# Mutating a helical minibinder against a Hymenobacter STAS/SEC14 protein

The binder covered a largely hydrophobic surface on a STAS/SEC14 domain-containing protein from Hymenobacter, made up of an exposed helix face and neighboring loops rich in proline and aromatic residues. The binder itself had 92 residues in three helices.

Target sequence: MCSLLPASSICFENPLAVIAEEARGQYLRVVWKRAPWHLSAAQTVMEQLLVCLRRTGWGKILVKQPPMPAFPVSYHTWLLYNWLPRAQAAGAWCFALIPPRDLFAHVGYADFLSQLRQRGVHYTVADSREQAIAWLQQQTPTG

Starting binder sequence: SEAEKAEIKRKVNSLIVQLKAIIKGLSPKYQAKAAVLVDQAGAKQFDAQNEMLKKTKDPEEYEMFAMKKELELGEQLLAKVKALAAEAAKDN

Co-folded model of the target and the binder:
Amino acid sequence: MCSLLPASSICFENPLAVIAEEARGQYLRVVWKRAPWHLSAAQTVMEQLLVCLRRTGWGKILVKQPPMPAFPVSYHTWLLYNWLPRAQAAGAWCFALIPPRDLFAHVGYADFLSQLRQRGVHYTVADSREQAIAWLQQQTPTG
Amino acid sequence: SEAEKAEIKRKVNSLIVQLKAIIKGLSPKYQAKAAVLVDQAGAKQFDAQNEMLKKTKDPEEYEMFAMKKELELGEQLLAKVKALAAEAAKDN
């Protein structure tokens, strides 16, 4: 029996989000909070996700957003062209995405997901944390 | 109320289905124009919700405001996207 009882530890938390290291599945979990935010604040959270990624080497990432308005196109552009290449270089390879329930986020998400697919990103869209975790547990690196 | 929330969610889900279907049927030129309309509507929702968060600490009041605003802006967006689709049809 493993002597390390905690399977989950928070590596970063602020008013906007919690990032946790989930040792049992060896994945990182980002849960956005209901709070006022702006571009640089959201970017700060994702920069901290990179820190956690580099420390753990765990390439499976779960992102859950509350029912909040869509992040603007500039944030998604920054994610695709700046953040994602750095995350992939650090070992990120598998994303479980629980999108916001917001109409505009849902409608606009198709383009973002298409660009993730075009870049060869391995992802799923899940309806719940439970579904996301189950899917992540089944994923193995190819090659 | 929970009944009111359920009705708004139903209408919003219908808007999502309709918007996705219309946009998927557009050429790349018009899909790009639709994306601008979606972004503008989302920015309005974002601004409205941030303003409401400054005015209230009641989670229920905020959630109901956010849901009603989403429906209002979503209906306006559907009208704009339908007009864009009509414009695209004339270009053929």

The target helix presented Leu103, Phe104, His106 and Val107, flanked by the acidic Asp102 and Asp111. The rest of the target site included the loops spanning Arg34 to Trp37 and Pro67 to Pro72, along with Val73.

Every structure and binding effect here came from a computer model's predictions, not from measurement. Each step mutated the best design so far, and only improvements were kept. Below, target residues are labeled as such, and all others belong to the binder.

## Step 1: Leu19Phe/Leu53Phe/Gly74Trp

Leu19Phe/Leu53Phe/Gly74Trp was predicted to be deleterious relative to the start. Leu19 had rested on target Val107 and Leu53 on target Ala35 and Pro36, while Gly74 grazed target Leu103 and Phe104. The variant could not be placed reliably. Three larger side chains may have crowded the interface, but none could be blamed individually.

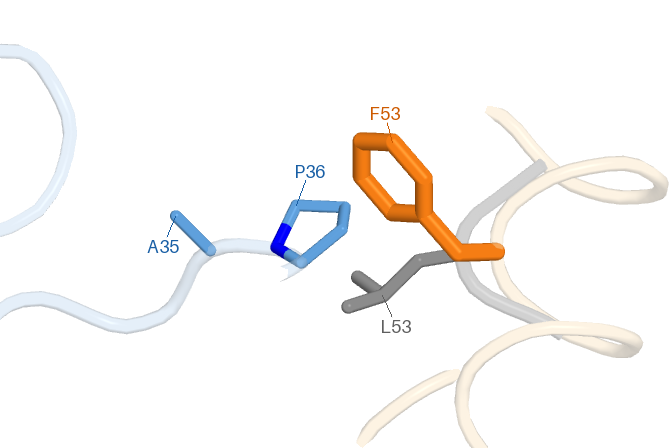
Leu53Phe overlaid on the earlier pose, with the old side chain in gray, the new one in orange, and target Ala35 and Pro36 in blue. Dashes in these pictures mark polar contacts in a single prediction; the description keeps to bonds found in a majority of the models.

## Step 2: Gly74Glu

With Gly74Glu alone, computed binding went down. This helix 3 glycine had only brushed target Leu103 and Phe104, and the glutamate variant gave no trustworthy pose. A charge beside those hydrophobic residues would be costly to bury, although simple lack of room would also fit the earlier tryptophan result.

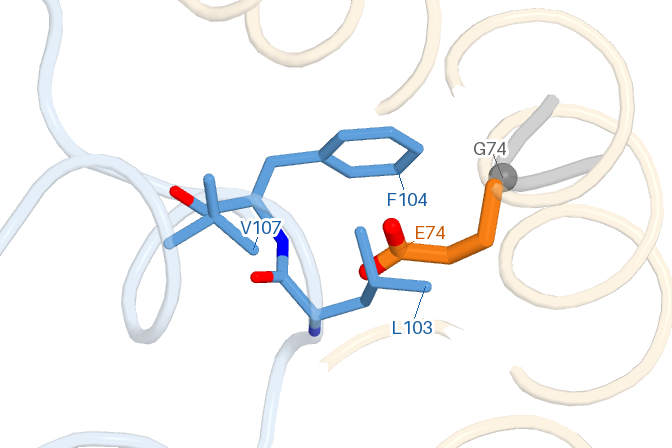
Gly74Glu overlaid on the earlier pose, beside target Leu103, Phe104 and Val107.

## Step 3: Ile16Phe/Val38Lys

The Ile16Phe/Val38Lys variant was inferior to the start by the score. Ile16 in helix 1 had contacted target Leu103 and His106, and Val38 in helix 2 had met target Val107. The new binding arrangement was uncertain. Either the bulky ring or the charge at a nonpolar contact could have been responsible.

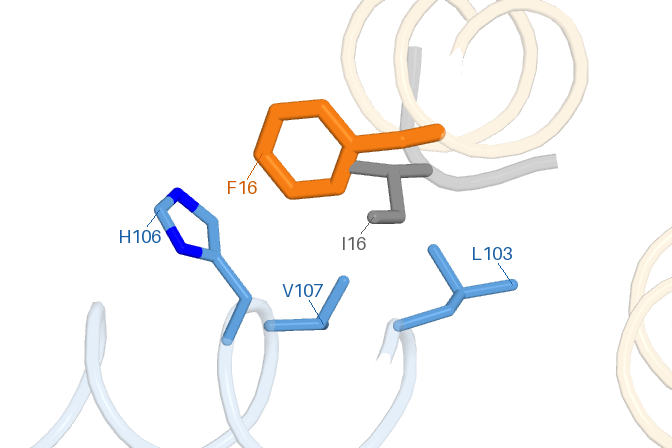
Ile16Phe with target Leu103, His106 and Val107.

## Step 4: Leu15Asp/Gln49Pro/Pro59Ile

Predicted affinity fell with Leu15Asp/Gln49Pro/Pro59Ile. Originally, Leu15 lay against target Leu103, Gln49 met target Pro69, and Pro59 just reached target Arg34. No dependable pose emerged afterward. Aspartate at a hydrophobic contact and proline within helix 2 were both plausible causes, since proline lacks the backbone hydrogen that a helix needs for bonding.

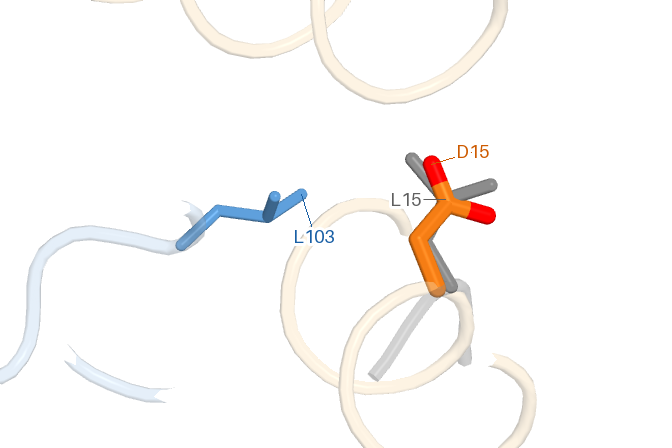
Leu15Asp next to target Leu103.

## Step 5: Ala41Gly/Pro59Asp

Ala41Gly/Pro59Asp was predicted to be beneficial and became the best design so far. Losing the Ala41 methyl group left only a faint contact with target Phe104, while Asp59, like the proline, hardly touched target Arg34.

The gains appeared elsewhere: Phe46 picked up target Met68 and Phe71, and Asn50 reached target Trp37. Glycine may have let helix 2 settle against the loops, or aspartate may have been drawn toward the arginine. The two mutations were not tested separately.

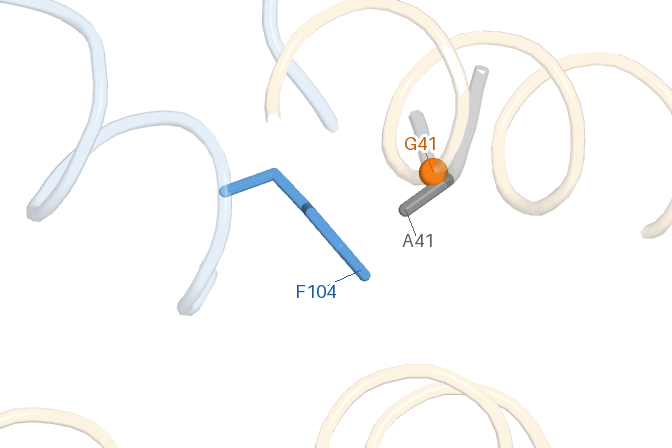
Ala41Gly beside target Phe104.

## Step 6: Gly41Leu/Leu53Tyr

Adding Gly41Leu/Leu53Tyr sent computed binding down. Leu41 restored packing against target Phe104, but where Leu53 had touched target Arg34, Ala35, Pro36 and Met68, tyrosine kept only the proline. Val38, Phe46 and Asn50 also lost their respective contacts with target Val107, Pro72 and Trp37, suggesting that the added bulk displaced helix 2.

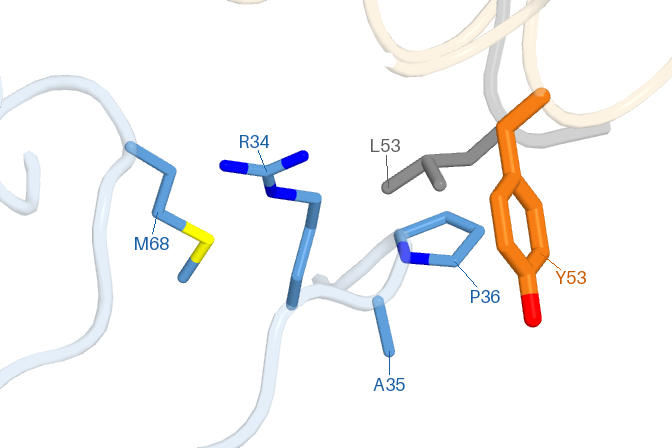
Leu53Tyr among target Arg34, Ala35, Pro36 and Met68.

## Step 7: Gln45Phe

Gln45Phe was predicted to be neutral and was not kept at this step. The helix 2 glutamine had contacted target Pro69 and Phe104, whereas phenylalanine contacted target Asp102 and Phe104. An aromatic neighbor suited the ring chemically, but trading one partner for another apparently brought no net gain.

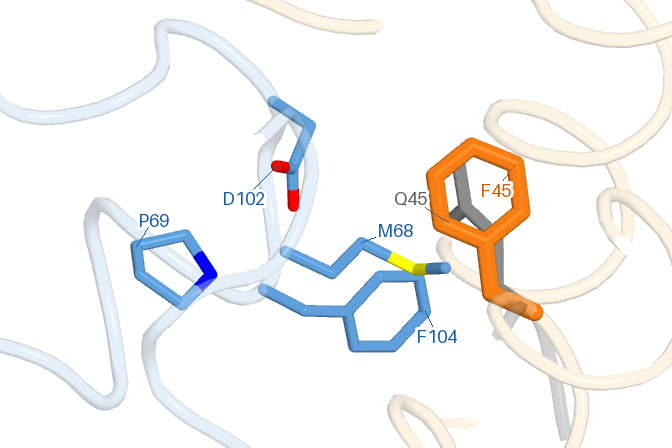
Gln45Phe with target Met68, Pro69, Asp102 and Phe104.

## Step 8: Ala35Lys/Gln40Glu/Gln45Phe

With Ala35Lys/Gln40Glu/Gln45Phe, predicted affinity rose, and all three helix 2 mutations were carried forward. Ala35 had lacked a consistent partner, but Lys35 formed a salt bridge with target Asp111. Position 40 made no lasting contact before or after. Phe45 kept the glutamine's partners, target Pro69 and Phe104, and added target Asp102.

Because Gln45Phe alone had been neutral, the salt bridge was the most natural explanation. An indirect effect of Glu40, or cooperation among the three, remained possible.

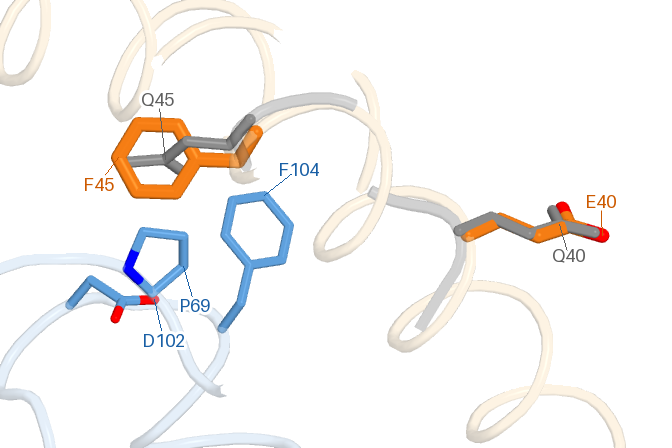
Gln45Phe and Gln40Glu, shown with target Pro69, Asp102 and Phe104.

## Step 9: Val38Tyr/Leu73Lys

By the score, Val38Tyr/Leu73Lys was inferior to the step 8 design. Position 38 still touched target Val107, and position 73 still touched target Phe104. However, Val12, Leu19 and Lys20 lost hold of target Leu103, Val107 and His106, respectively. Tyrosine may have wedged helix 1 away, and lysine was probably a poorer hydrophobic partner than leucine.

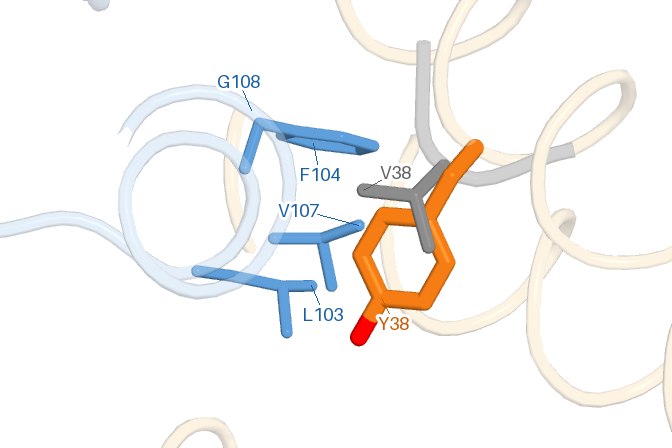
Val38Tyr near target Leu103, Phe104, Val107 and Gly108.

## Step 10: Asp39Glu/Lys54Gly

Asp39Glu/Lys54Gly left computed binding about level and was set aside. Glu39 preserved the contact with target Val73, while removing the Lys54 side chain nearly abolished its contact with target Pro36. That packing seemed dispensable, unless the two mutations offset each other.

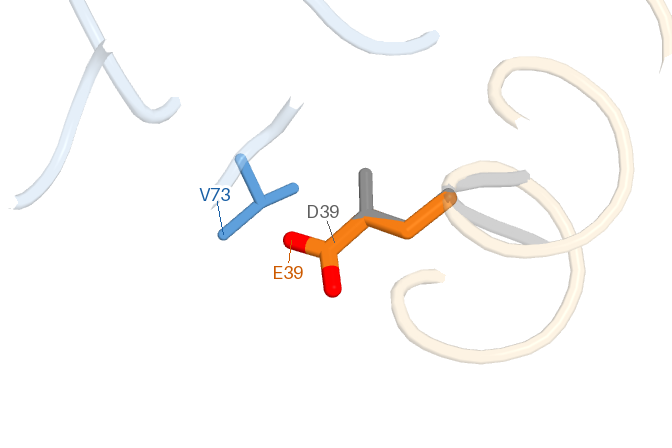
Asp39Glu beside target Val73.

## Step 11: Asp39Arg

The charge reversal Asp39Arg was neutral in the prediction, so aspartate stayed. Arginine exchanged the contact with target Val73 for a salt bridge to target Asp111, and Leu53 lost target Met68. The losses may have canceled the gain, or the bridge may have added little because the design already had Lys35 for that acid.

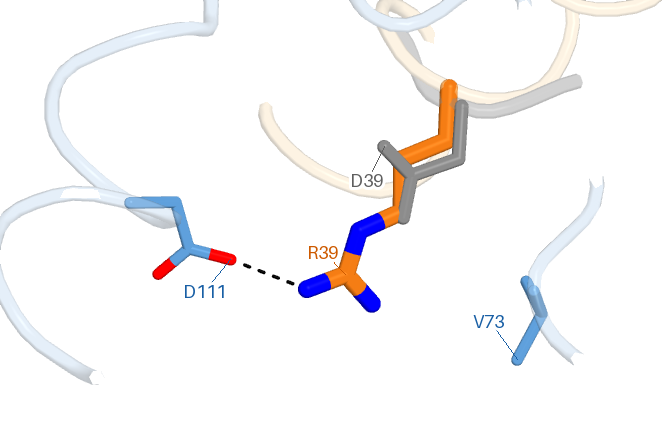
Asp39Arg with target Val73 and Asp111.

## Step 12: Tyr62Phe/Glu70His/Leu77Met

After Tyr62Phe/Glu70His/Leu77Met in helix 3, predicted affinity fell sharply. Tyr62 had leaned on target Arg34 and Leu77 on target Phe104. Glu70 had contacted target Asp102 and Leu103, hydrogen bonding to the latter's backbone despite the nearby negative charge.

The variant had no reliable placement. Loss of that hydrogen bond was a reasonable suspect, since the other mutations were more conservative, but this step did not isolate it.

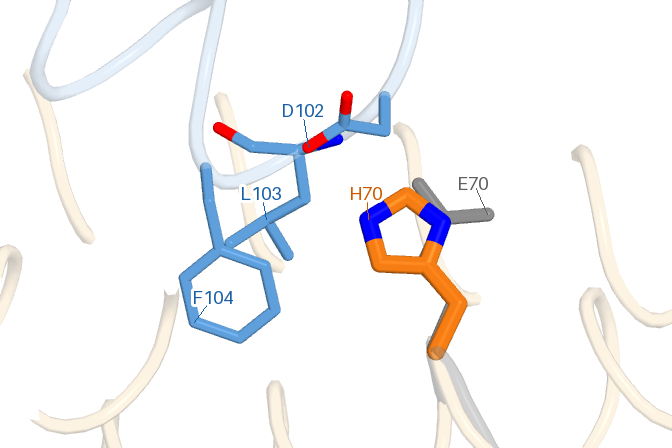
Glu70His overlaid on the earlier pose, with target Asp102, Leu103 and Phe104.

## Step 13: Val38Tyr/Phe45His/Phe46Trp

Val38Tyr/Phe45His/Phe46Trp was predicted to be deleterious. Tyr38 added target Leu103 and Phe104 to the valine's contact with target Val107. His45 hydrogen bonded to target Asp102 and kept target Phe104, but lost target Pro69. Trp46 retained target Trp37, Pro69 and Pro72 while giving up target Met68 and Phe71.

Ile16, Leu19 and Asn50 also parted from target His106, Val107 and Trp37, respectively. Helix 1 thus lost contacts in both Tyr38 variants, hinting that the ring was too large, although each carried other mutations.

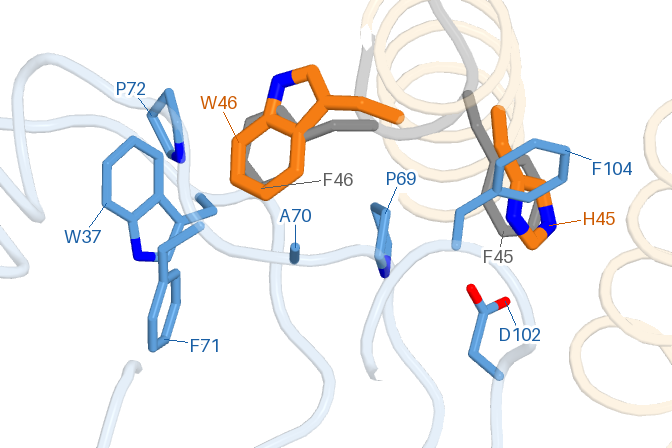
Phe46Trp and Phe45His with target Trp37, Pro69 through Pro72, Asp102 and Phe104.

## Step 14: Leu19Lys/Glu70Asp

Leu19Lys/Glu70Asp drove computed binding down steeply. Leu19 had covered target Leu103 and Val107, Glu70 had bonded to the target backbone, and the variant's pose was unresolved. Lysine brought charge to a hydrophobic patch, while aspartate may have been too short for the hydrogen bond. Both large drops involved Glu70, though it was never mutated alone.

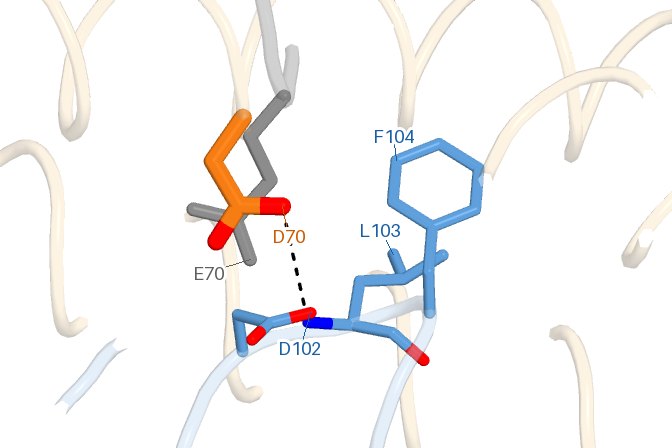
Glu70Asp overlaid on the earlier pose, near target Asp102, Leu103 and Phe104.

## Step 15: Gln49Ser

Gln49Ser was far superior to the step 8 design by the score and was carried forward. Both glutamine and serine touched target Pro69, so the contacts did not explain the gain. A short side chain may have fitted the loop more easily, without the helix disruption expected from the proline in step 4.

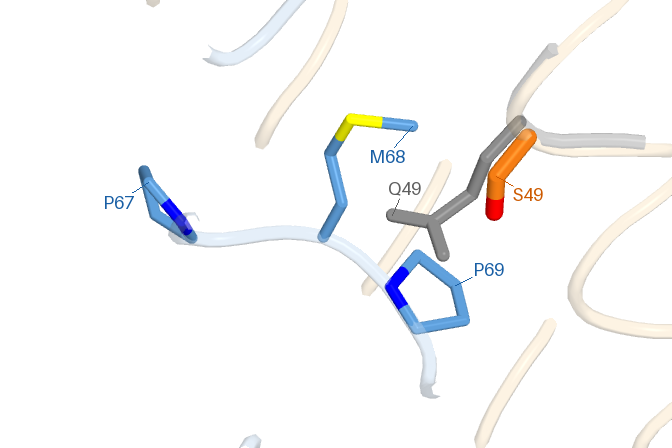
Gln49Ser beside target Pro67, Met68 and Pro69.

## Step 16: Val12Leu/Ile23Thr

With Val12Leu/Ile23Thr in helix 1, predicted affinity was essentially unchanged, and the pair was dropped. Leu12 met target Leu103 as valine had, while Thr23 lost the isoleucine's marginal contact with target Val107. Glu70 also came close to the like-charged target Asp102. Preserving the hydrophobic contact while shedding a peripheral one plausibly changed little.

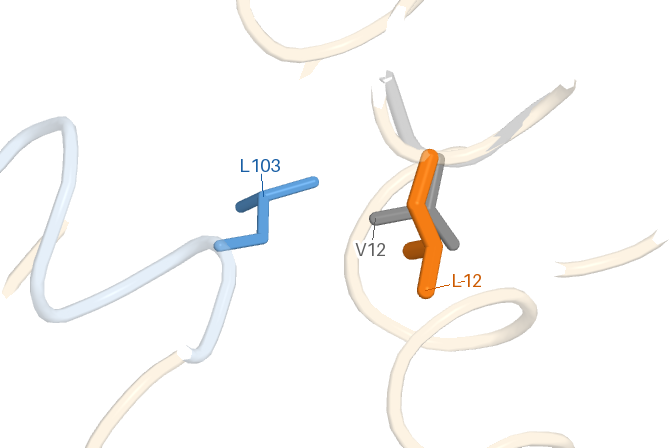
Val12Leu next to target Leu103.

## The final design

The overall best design came from step 15 and carried Ala35Lys/Gln40Glu/Ala41Gly/Gln45Phe/Gln49Ser/Pro59Asp. Its computed binding was far above that of the start, and its interface was predicted with confidence. In that model, Asp59 formed a salt bridge with target Arg34, and Asn50 hydrogen bonded to the backbone of target Trp37.

Final binder sequence: SEAEKAEIKRKVNSLIVQLKAIIKGLSPKYQAKAKVLVDEGGAKFFDASNEMLKKTKDDEEYEMFAMKKELELGEQLLAKVKALAAEAAKDN

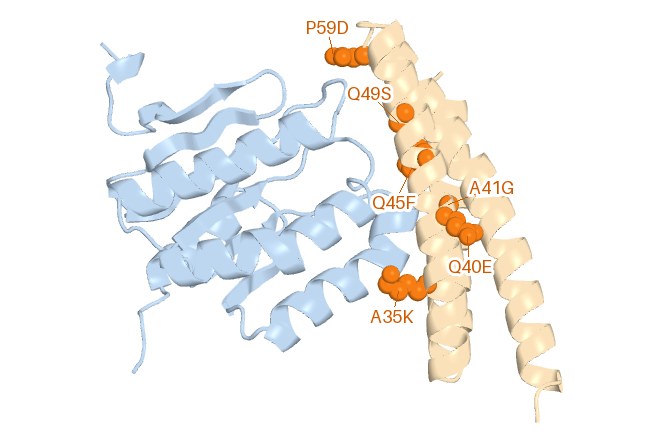
The final complex, with the target in pale blue, the binder in pale orange, and side chains that differ from the start as orange spheres.

## What this target wants from a binder

The predictions favored a mostly aliphatic cover for target Leu103, Phe104 and Val107, supplied by binder positions 12, 15, 16, 19, 38, 73 and 77, with Glu70 reaching the target backbone. Toward the target loops, they favored Phe46, Asn50 and Leu53, accommodated Phe45, and strongly preferred serine to glutamine at 49, the only gain traced to a single mutation. At the edges, the preferred design paired Lys35 with target Asp111 and Asp59 with target Arg34, while position 39 was tolerant.

The predictions argued for keeping positions 41 and 74 small. They disfavored variants with charge at 15, 19, 38, 73 or 74, larger aromatic side chains at 16, 19, 38, 46 or 53, proline at 49, or a replacement for Glu70. Apart from Gly74Glu, those warnings rested on combined mutations, so each is tentative on its own.